Q: What chemical problem does this site on UvsY pose?

A: Its helices mix greasy side chains with acidic and basic ones, so a binder must cover nonpolar surface without stranding charges. Structures and outcomes here come from computational prediction, not laboratory measurement.

Q: The target sequence is: MNLEDLKEEAKKDLPILNHEHMEQESFKNQIIKPKWLEYKTNFEQLLIMRRSEHQKLYREKWEYYGGKSDAKVYAARPFDIKVLKNDLQMYIQSDDEILELQNKIAYYELIIKYIEGVVKSIDNRGWDIRHAQDWKKFEAGMI

The starting minibinder is: SAELIAFFPSYDAAVEYLAERGISASDIEAFLHGNVDPIDSQARRAISNAIDEYVGDEMSRRARRR

Predicted structure:
Amino acid sequence: MNLEDLKEEAKKDLPILNHEHMEQESFKNQIIKPKWLEYKTNFEQLLIMRRSEHQKLYREKWEYYGGKSDAKVYAARPFDIKVLKNDLQMYIQSDDEILELQNKIAYYELIIKYIEGVVKSIDNRGWDIRHAQDWKKFEAGMI
Amino acid sequence: SAELIAFFPSYDAAVEYLAERGISASDIEAFLHGNVDPIDSQARRAISNAIDEYVGDEMSRRARRR
């Protein structure tokens, strides 16, 4: 489930297609809204996991670039540059594993913002259905 | 941690899923008990990626059931 999948699902969920049965379109909101809120909860839980992982990785990189890791770590991944304490943040923030994790966190934040927009559109969809029904009643009364 | 186990139907289901993806039994046990210090960063990333895939697949499967 990625952002493109969510966009494609929103394209199916949001339109009011069955103009002959607006009551069915209104019922659709009761089906789709809990589904989108469940998506939001799932991505929020994944975001919590990734933020916790980021805190642990940040501490480990602080130790690594500061020369304070176990000797076994440096045997597997050599690093022999003396980094001043003031420069540690620069090395950590440019570390490929840190960057990858930060990108994943930003991606989940983007997805959650998108889902919040969809949930708002579902609420507005309820208003759009009522407006369309009122117009239909007006037209029928003119005949 | 405890929040992450909530995605799986049970502790044993989480262990089975992660083992099927090639993660060692000791790393799985340490991760699910919140003891991540003995797990190297590469193994933790593999676990997190597996959990992301599981959750994403479950959401896609539920969406198709209608």
């Amino acid at each position: 489930m990625n952002l493109e999948d969510l966009k494609e699902e929103a394209k199916k969920d949001l339109p009011i297609l069955n103009h002959e049965h607006m009551e069915q379109e209104s019922f659709k909101n009761q089906i789709i809204k809990p589904k989108w809120l469940e998506y939001k909860t799932n991505f929020e839980q994944l975001l919590i996991m990734r933020r916790s992982e980021h805190q642990k990785l940040y501490r480990e990189k602080w130790e690594y670039y500061g020369g304070k890791s176990d000797a076994k770590v440096y045997a597997a991944r050599p690093f022999d540059i003396k980094v001043l304490k003031n420069d540690l943040q620069m090395y950590i923030q440019s570390d490929d594993e840190i960057l990858e994790l930060q990108n994943k966190i930003a991606y989940y934040e983007l997805i959650i913002k998108y889902i919040e927009g969809v949930v708002k559109s579902i609420d507005n969809r309820g208003w759009d259905i009522r407006h369309a029904q009122d117009w239909k009643k007006f037209e029928a009364g003119m005949i | 941690s405890a929040e992450l186990i909530a995605f799986f139907p049970s502790y044993d289901a989480a262990v089975e899923y992660l083992a099927e993806r090639g993660i060692s039994a000791s790393d799985i046990e340490a991760f699910l008990h919140g003891n991540v210090d003995p797990i190297d960063s590469q193994a933790r990333r593999a676990i997190s990626n597996a959990i992301d895939e599981y959750v994403g697949d479950e959401m896609s499967r539920r969406a198709r059931r209608r």

The parent is the best design so far, and changes are always in the binder. What does R44→L/V55→H do?

A: R44 forms a salt bridge with target E60, and V55 rests against target N42 and L46. The variant ranks far worse, with no reliable pose. Losing a charge pair or crowding a small contact could each be responsible.

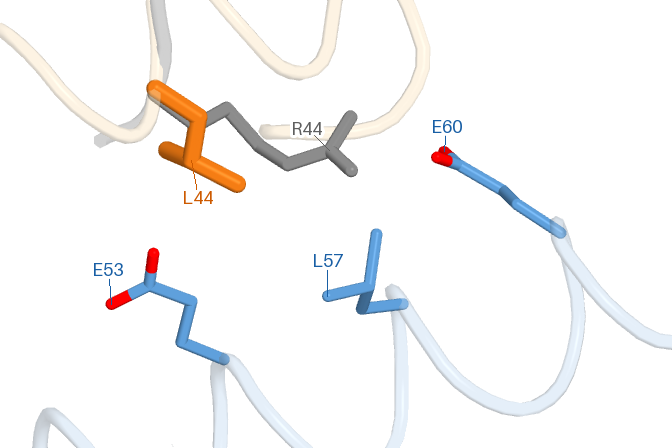
R44→L (old side chain gray, new orange) on the parent's pose, with target E53, L57 and E60 in blue. These views use one predicted model apiece and draw its polar contacts as dashes; the description keeps to bonds found in a majority of the models.

Q: And S48→K/R62→E?

A: S48 touches target M49 and hydrogen-bonds to E53, while R62 pairs with target E38. This scores far below the parent and cannot be placed confidently. Both changes risk repulsion: lysine near target R50, glutamate near E38.

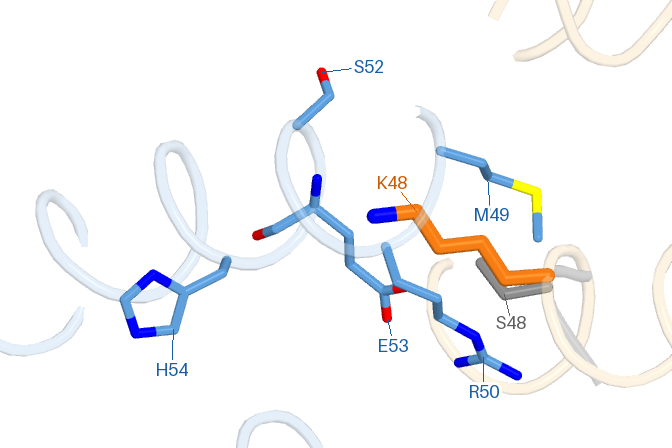
S48→K on the parent's pose, near target M49, R50 and E53.

Q: What about D37→T/R45→K?

A: D37 pairs with target R59, and R45 with target E97 and E100. The ranking holds level, so the parent stays. T37 has no steady partner and K45 keeps only E100, suggesting that the lost bridges contribute little.

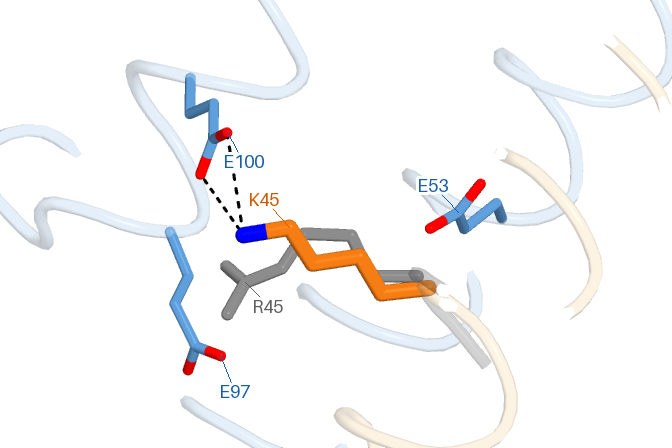
R45→K with target E53, E97 and E100.

Q: How does S48→N/I51→M fare?

A: Both residues touch target M49, and S48 also bonds to E53. It scores about even and is not kept. N48 hydrogen-bonds to target R50 and E53, while M51 loses steady contact, so a gain may offset a loss.

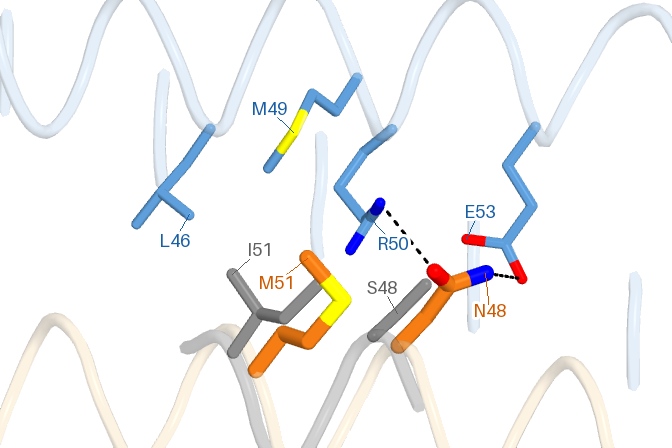
S48→N/I51→M with target L46, M49, R50 and E53.

Q: What happens with D52→H/V55→R?

A: D52 bridges target R50 and K104 and hydrogen-bonds to Y108; V55 meets target N42 and L46. The pair ranks far worse, leaving the pose uncertain. Removing an acid between two bases while adding arginine nearby probably upsets the charge balance.

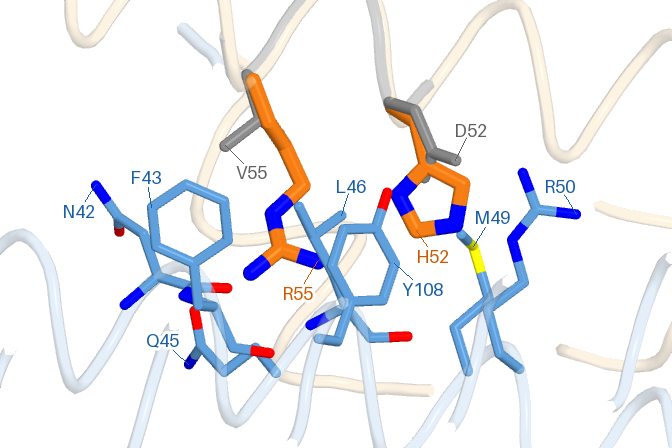
D52→H/V55→R on the parent's pose, near target N42, L46, R50 and Y108.

Q: And I51→K/V55→A?

A: I51 and V55 cover target M49, N42 and L46. The result falls far below the parent, without a trustworthy pose. Lysine brings charge to a greasy patch and alanine covers less of it; either could hurt.

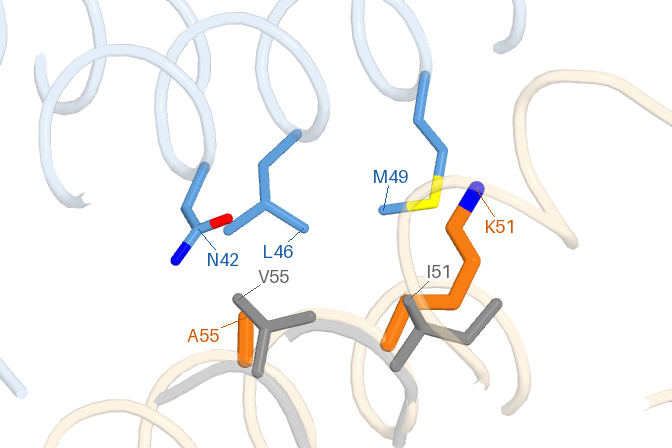
I51→K/V55→A on the parent's pose, with target N42, L46 and M49.

Q: What does L4→V/D37→N do?

A: L4 leans on target M49, and D37 pairs with target R59. This ranks far worse. V4 still reaches M49, but N37 has no steady partner, and the binder shifts, losing S48's bond to target E53. Losing the R59 bridge was tolerated earlier, so the shorter valine is a suspect, though unproven.

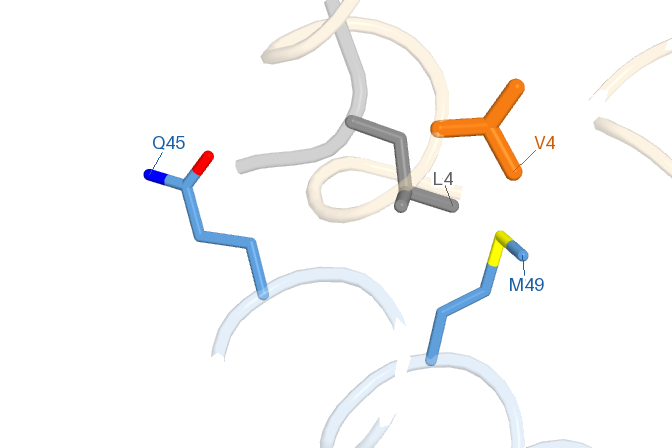
L4→V with target Q45 and M49.

Q: And E3→I/L4→Y?

A: E3 has no steady partner, and L4 touches target M49. The variant scores above the parent and replaces it. I3 stays uninvolved, Y4 meets M49, and binder F7 now does too; D37 trades target R59 for K56. Fuller aromatic cover of the methionine may help, although neither change is isolated.

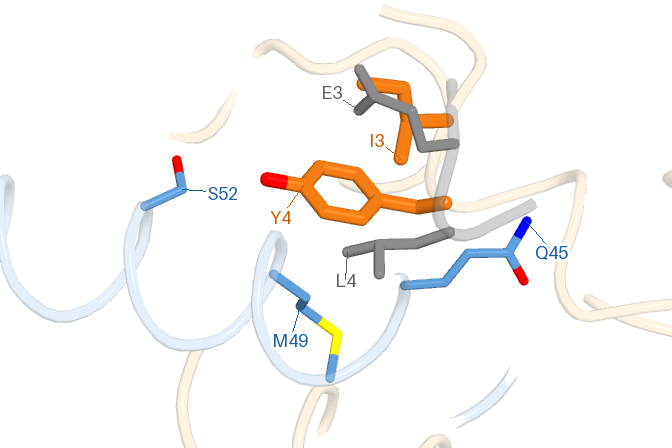
E3→I/L4→Y with target Q45, M49 and S52.

Q: How about D52→F/M59→W?

A: D52 engages target R50, K104 and Y108; M59 nestles among target M1, Y39, N42 and F43. It ranks far worse, and no dependable pose emerges. Phenylalanine cannot pair with the bases, and rigid tryptophan may not fit where methionine bends.

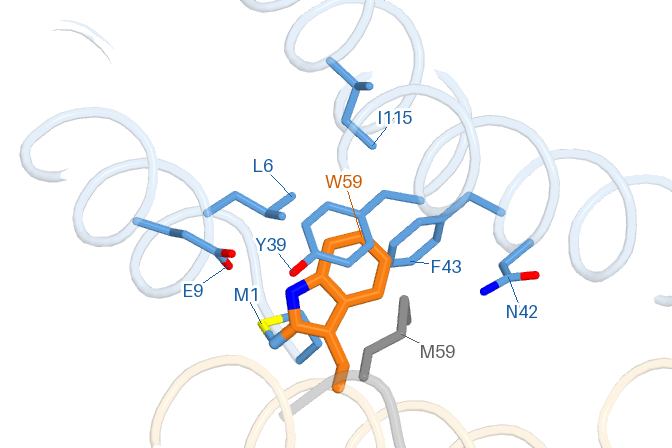
M59→W with target M1, Y39, N42 and F43.

Q: What comes of Q42→R/R45→L?

A: Q42 has no steady contact, and R45 now pairs with target E97. This ranks better and becomes the parent. L45 lies against target E97 and L101, and R42 against target R77 despite their like charges. Binder S41 gains hydrogen bonds to R77 and E97, while D37 sits near target E60. Leucine meeting leucine is a plausible benefit, but the credit cannot be divided.

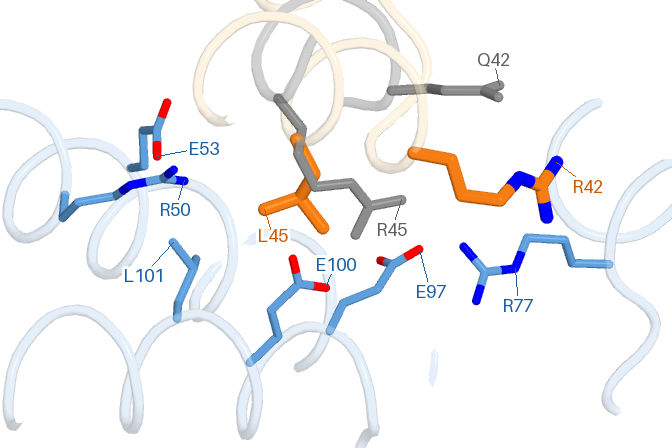
Q42→R/R45→L with target R77, E97, E100 and L101.

Q: And L45→K/S48→W?

A: L45 contacts target E97 and L101; S48 touches target M49 and bonds to R50 and E53. The design scores below the parent. K45 pairs with target E100 but leaves L101, and W48 covers serine's partners without its hydrogen bonds. The new salt bridge apparently fails to repay those losses.

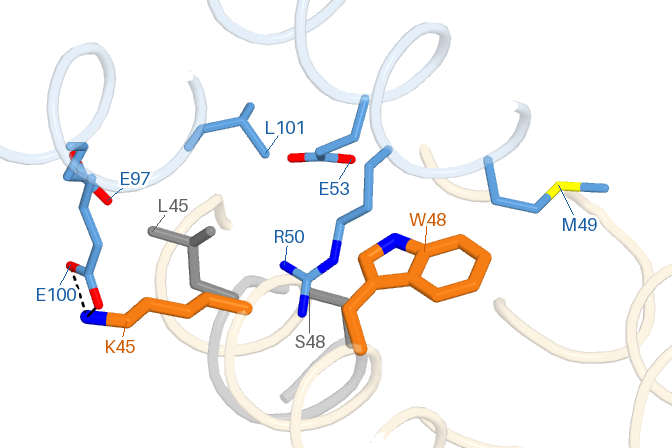
L45→K/S48→W with target M49, R50, E53, E100 and L101.

Q: What about V36→Q/N49→K?

A: V36 touches target K56, and N49 hydrogen-bonds to target R50 and E100. The ranking is far worse, with the pose unresolved. Lysine may be repelled by target R50 and K104, though the glutamine could also matter.

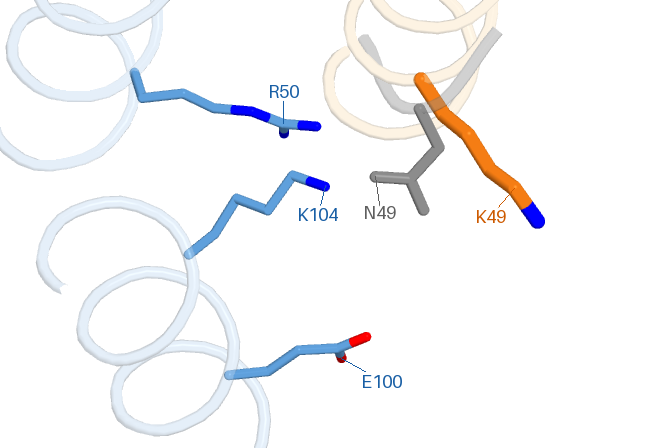
N49→K with target R50, E100 and K104.

Q: How does F31→Y/R42→W do?

A: F31 grazes target E53, and R42 lies against target R77. It scores far below the parent. Y31 bonds to E53, and W42 touches R77 and bonds to target E97, but binder Y4, F7 and S48 all leave target M49 as I3 arrives. Disturbed packing there may outweigh the new bonds.

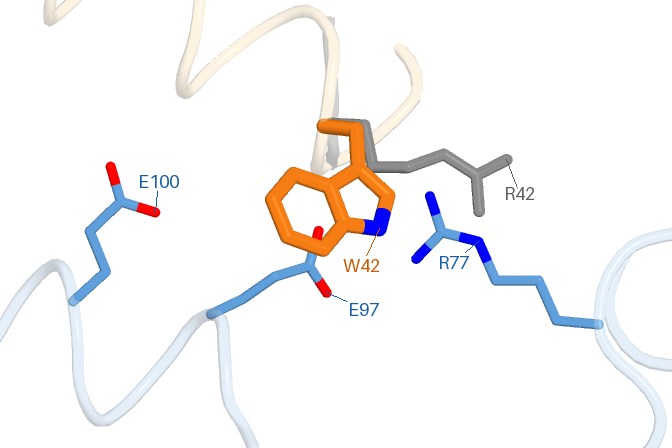
R42→W with target R77, E97 and E100.

Q: And D37→E/D52→A?

A: D37 sits near the like-charged target E60, and D52 holds target R50, K104 and Y108. This ranks far worse and yields no convincing pose. Alanine cannot maintain D52's network, the likelier cause, though a longer acid near E60 may contribute.

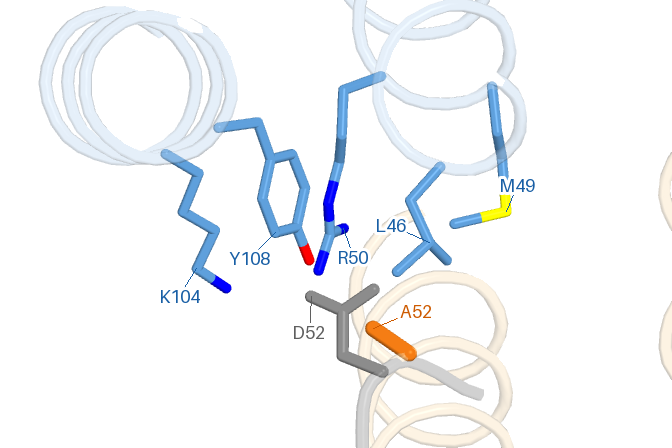
D52→A with target R50, K104 and Y108.

Q: What does G34→V/S60→Q do?

A: G34, in a loop, has no steady contact; S60 hydrogen-bonds to the backbone of target M1. The pair lands far below the parent. V34 finds no partner, Q60 only brushes target M1 and D5, and binder Y4 and V36 lose their contacts. The lost bond could matter, as could valine straining a glycine loop.

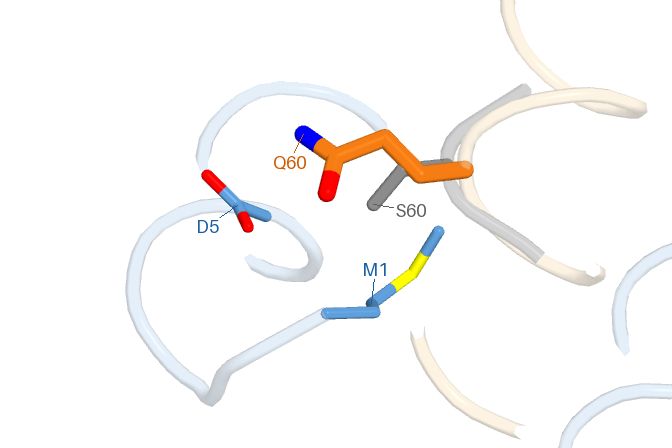
S60→Q with target M1 and D5.

Q: What happens with N49→D/M59→V?

A: N49 bonds to target R50 and E100, and M59 sits among target M1, Y39, N42 and F43. The variant ranks far worse, with no credible placement. Aspartate may repel E100, and valine probably underfills methionine's pocket.

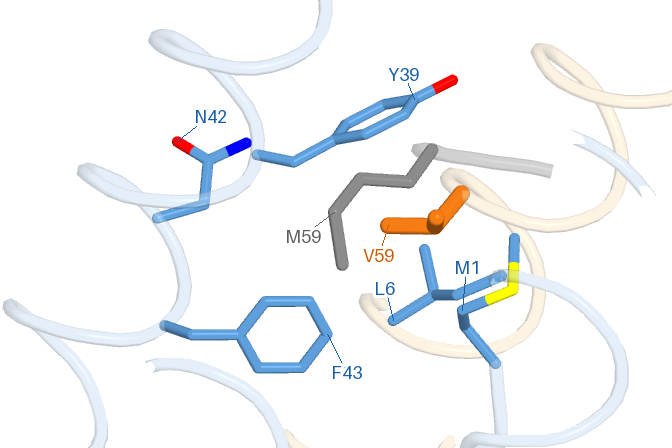
M59→V with target M1, Y39, N42 and F43.

Q: And V55→I/S60→N?

A: V55 touches target N42 and L46, and S60 bonds to target M1. This round scores below the parent. I55 keeps only L46, N60 touches M1 without the hydrogen bond, and binder S48 and I51 slip off target M49. Even modest extra bulk may unseat this helix.

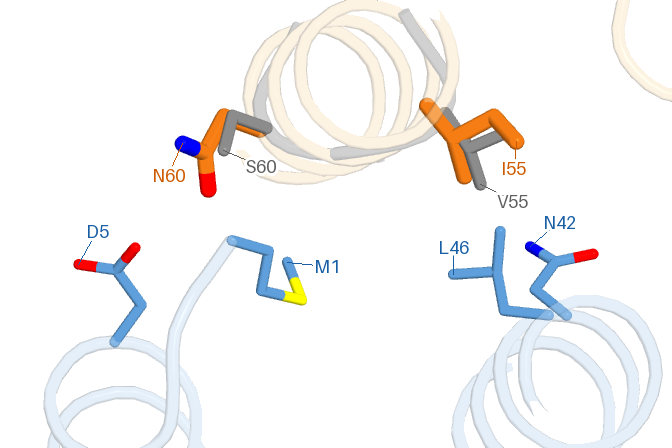
V55→I/S60→N with target M1, D5, N42 and L46.

Q: Which design is best overall?

A: The one carrying E3→I/L4→Y and Q42→R/R45→L, which ranks far better than the start and has a confidently predicted interface: SAIYIAFFPSYDAAVEYLAERGISASDIEAFLHGNVDPIDSRARLAISNAIDEYVGDEMSRRARRR

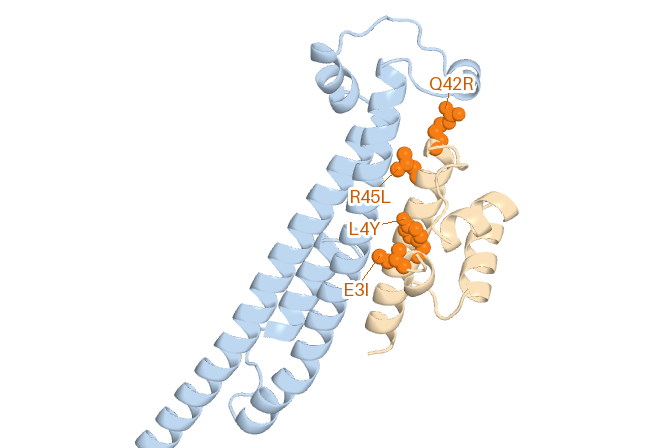
The final complex, target pale blue and binder pale orange, with changed side chains as orange spheres.

Q: What does this target want from a binder?

A: The predictions favor a helix matching each patch in turn. On the nonpolar side, binder Y4, F7 and I51 cover target M49, L45 meets target L101, compact V55 fits against target L46, and flexible M59 lies by target Y39 and F43.

On the polar side, they favor an acid at binder position 52 for target R50 and K104, and small, neutral hydrogen-bonding residues at 48, 49 and 60. Binder R44 and R62 supply partners for target E60 and E38.

They disfavor variants that replace D52, resize V55 or M59, or put charge at 48, 49 or 51. Because changes came in pairs, these preferences remain inferences, and added hydrogen bonds or salt bridges do not by themselves raise predicted affinity.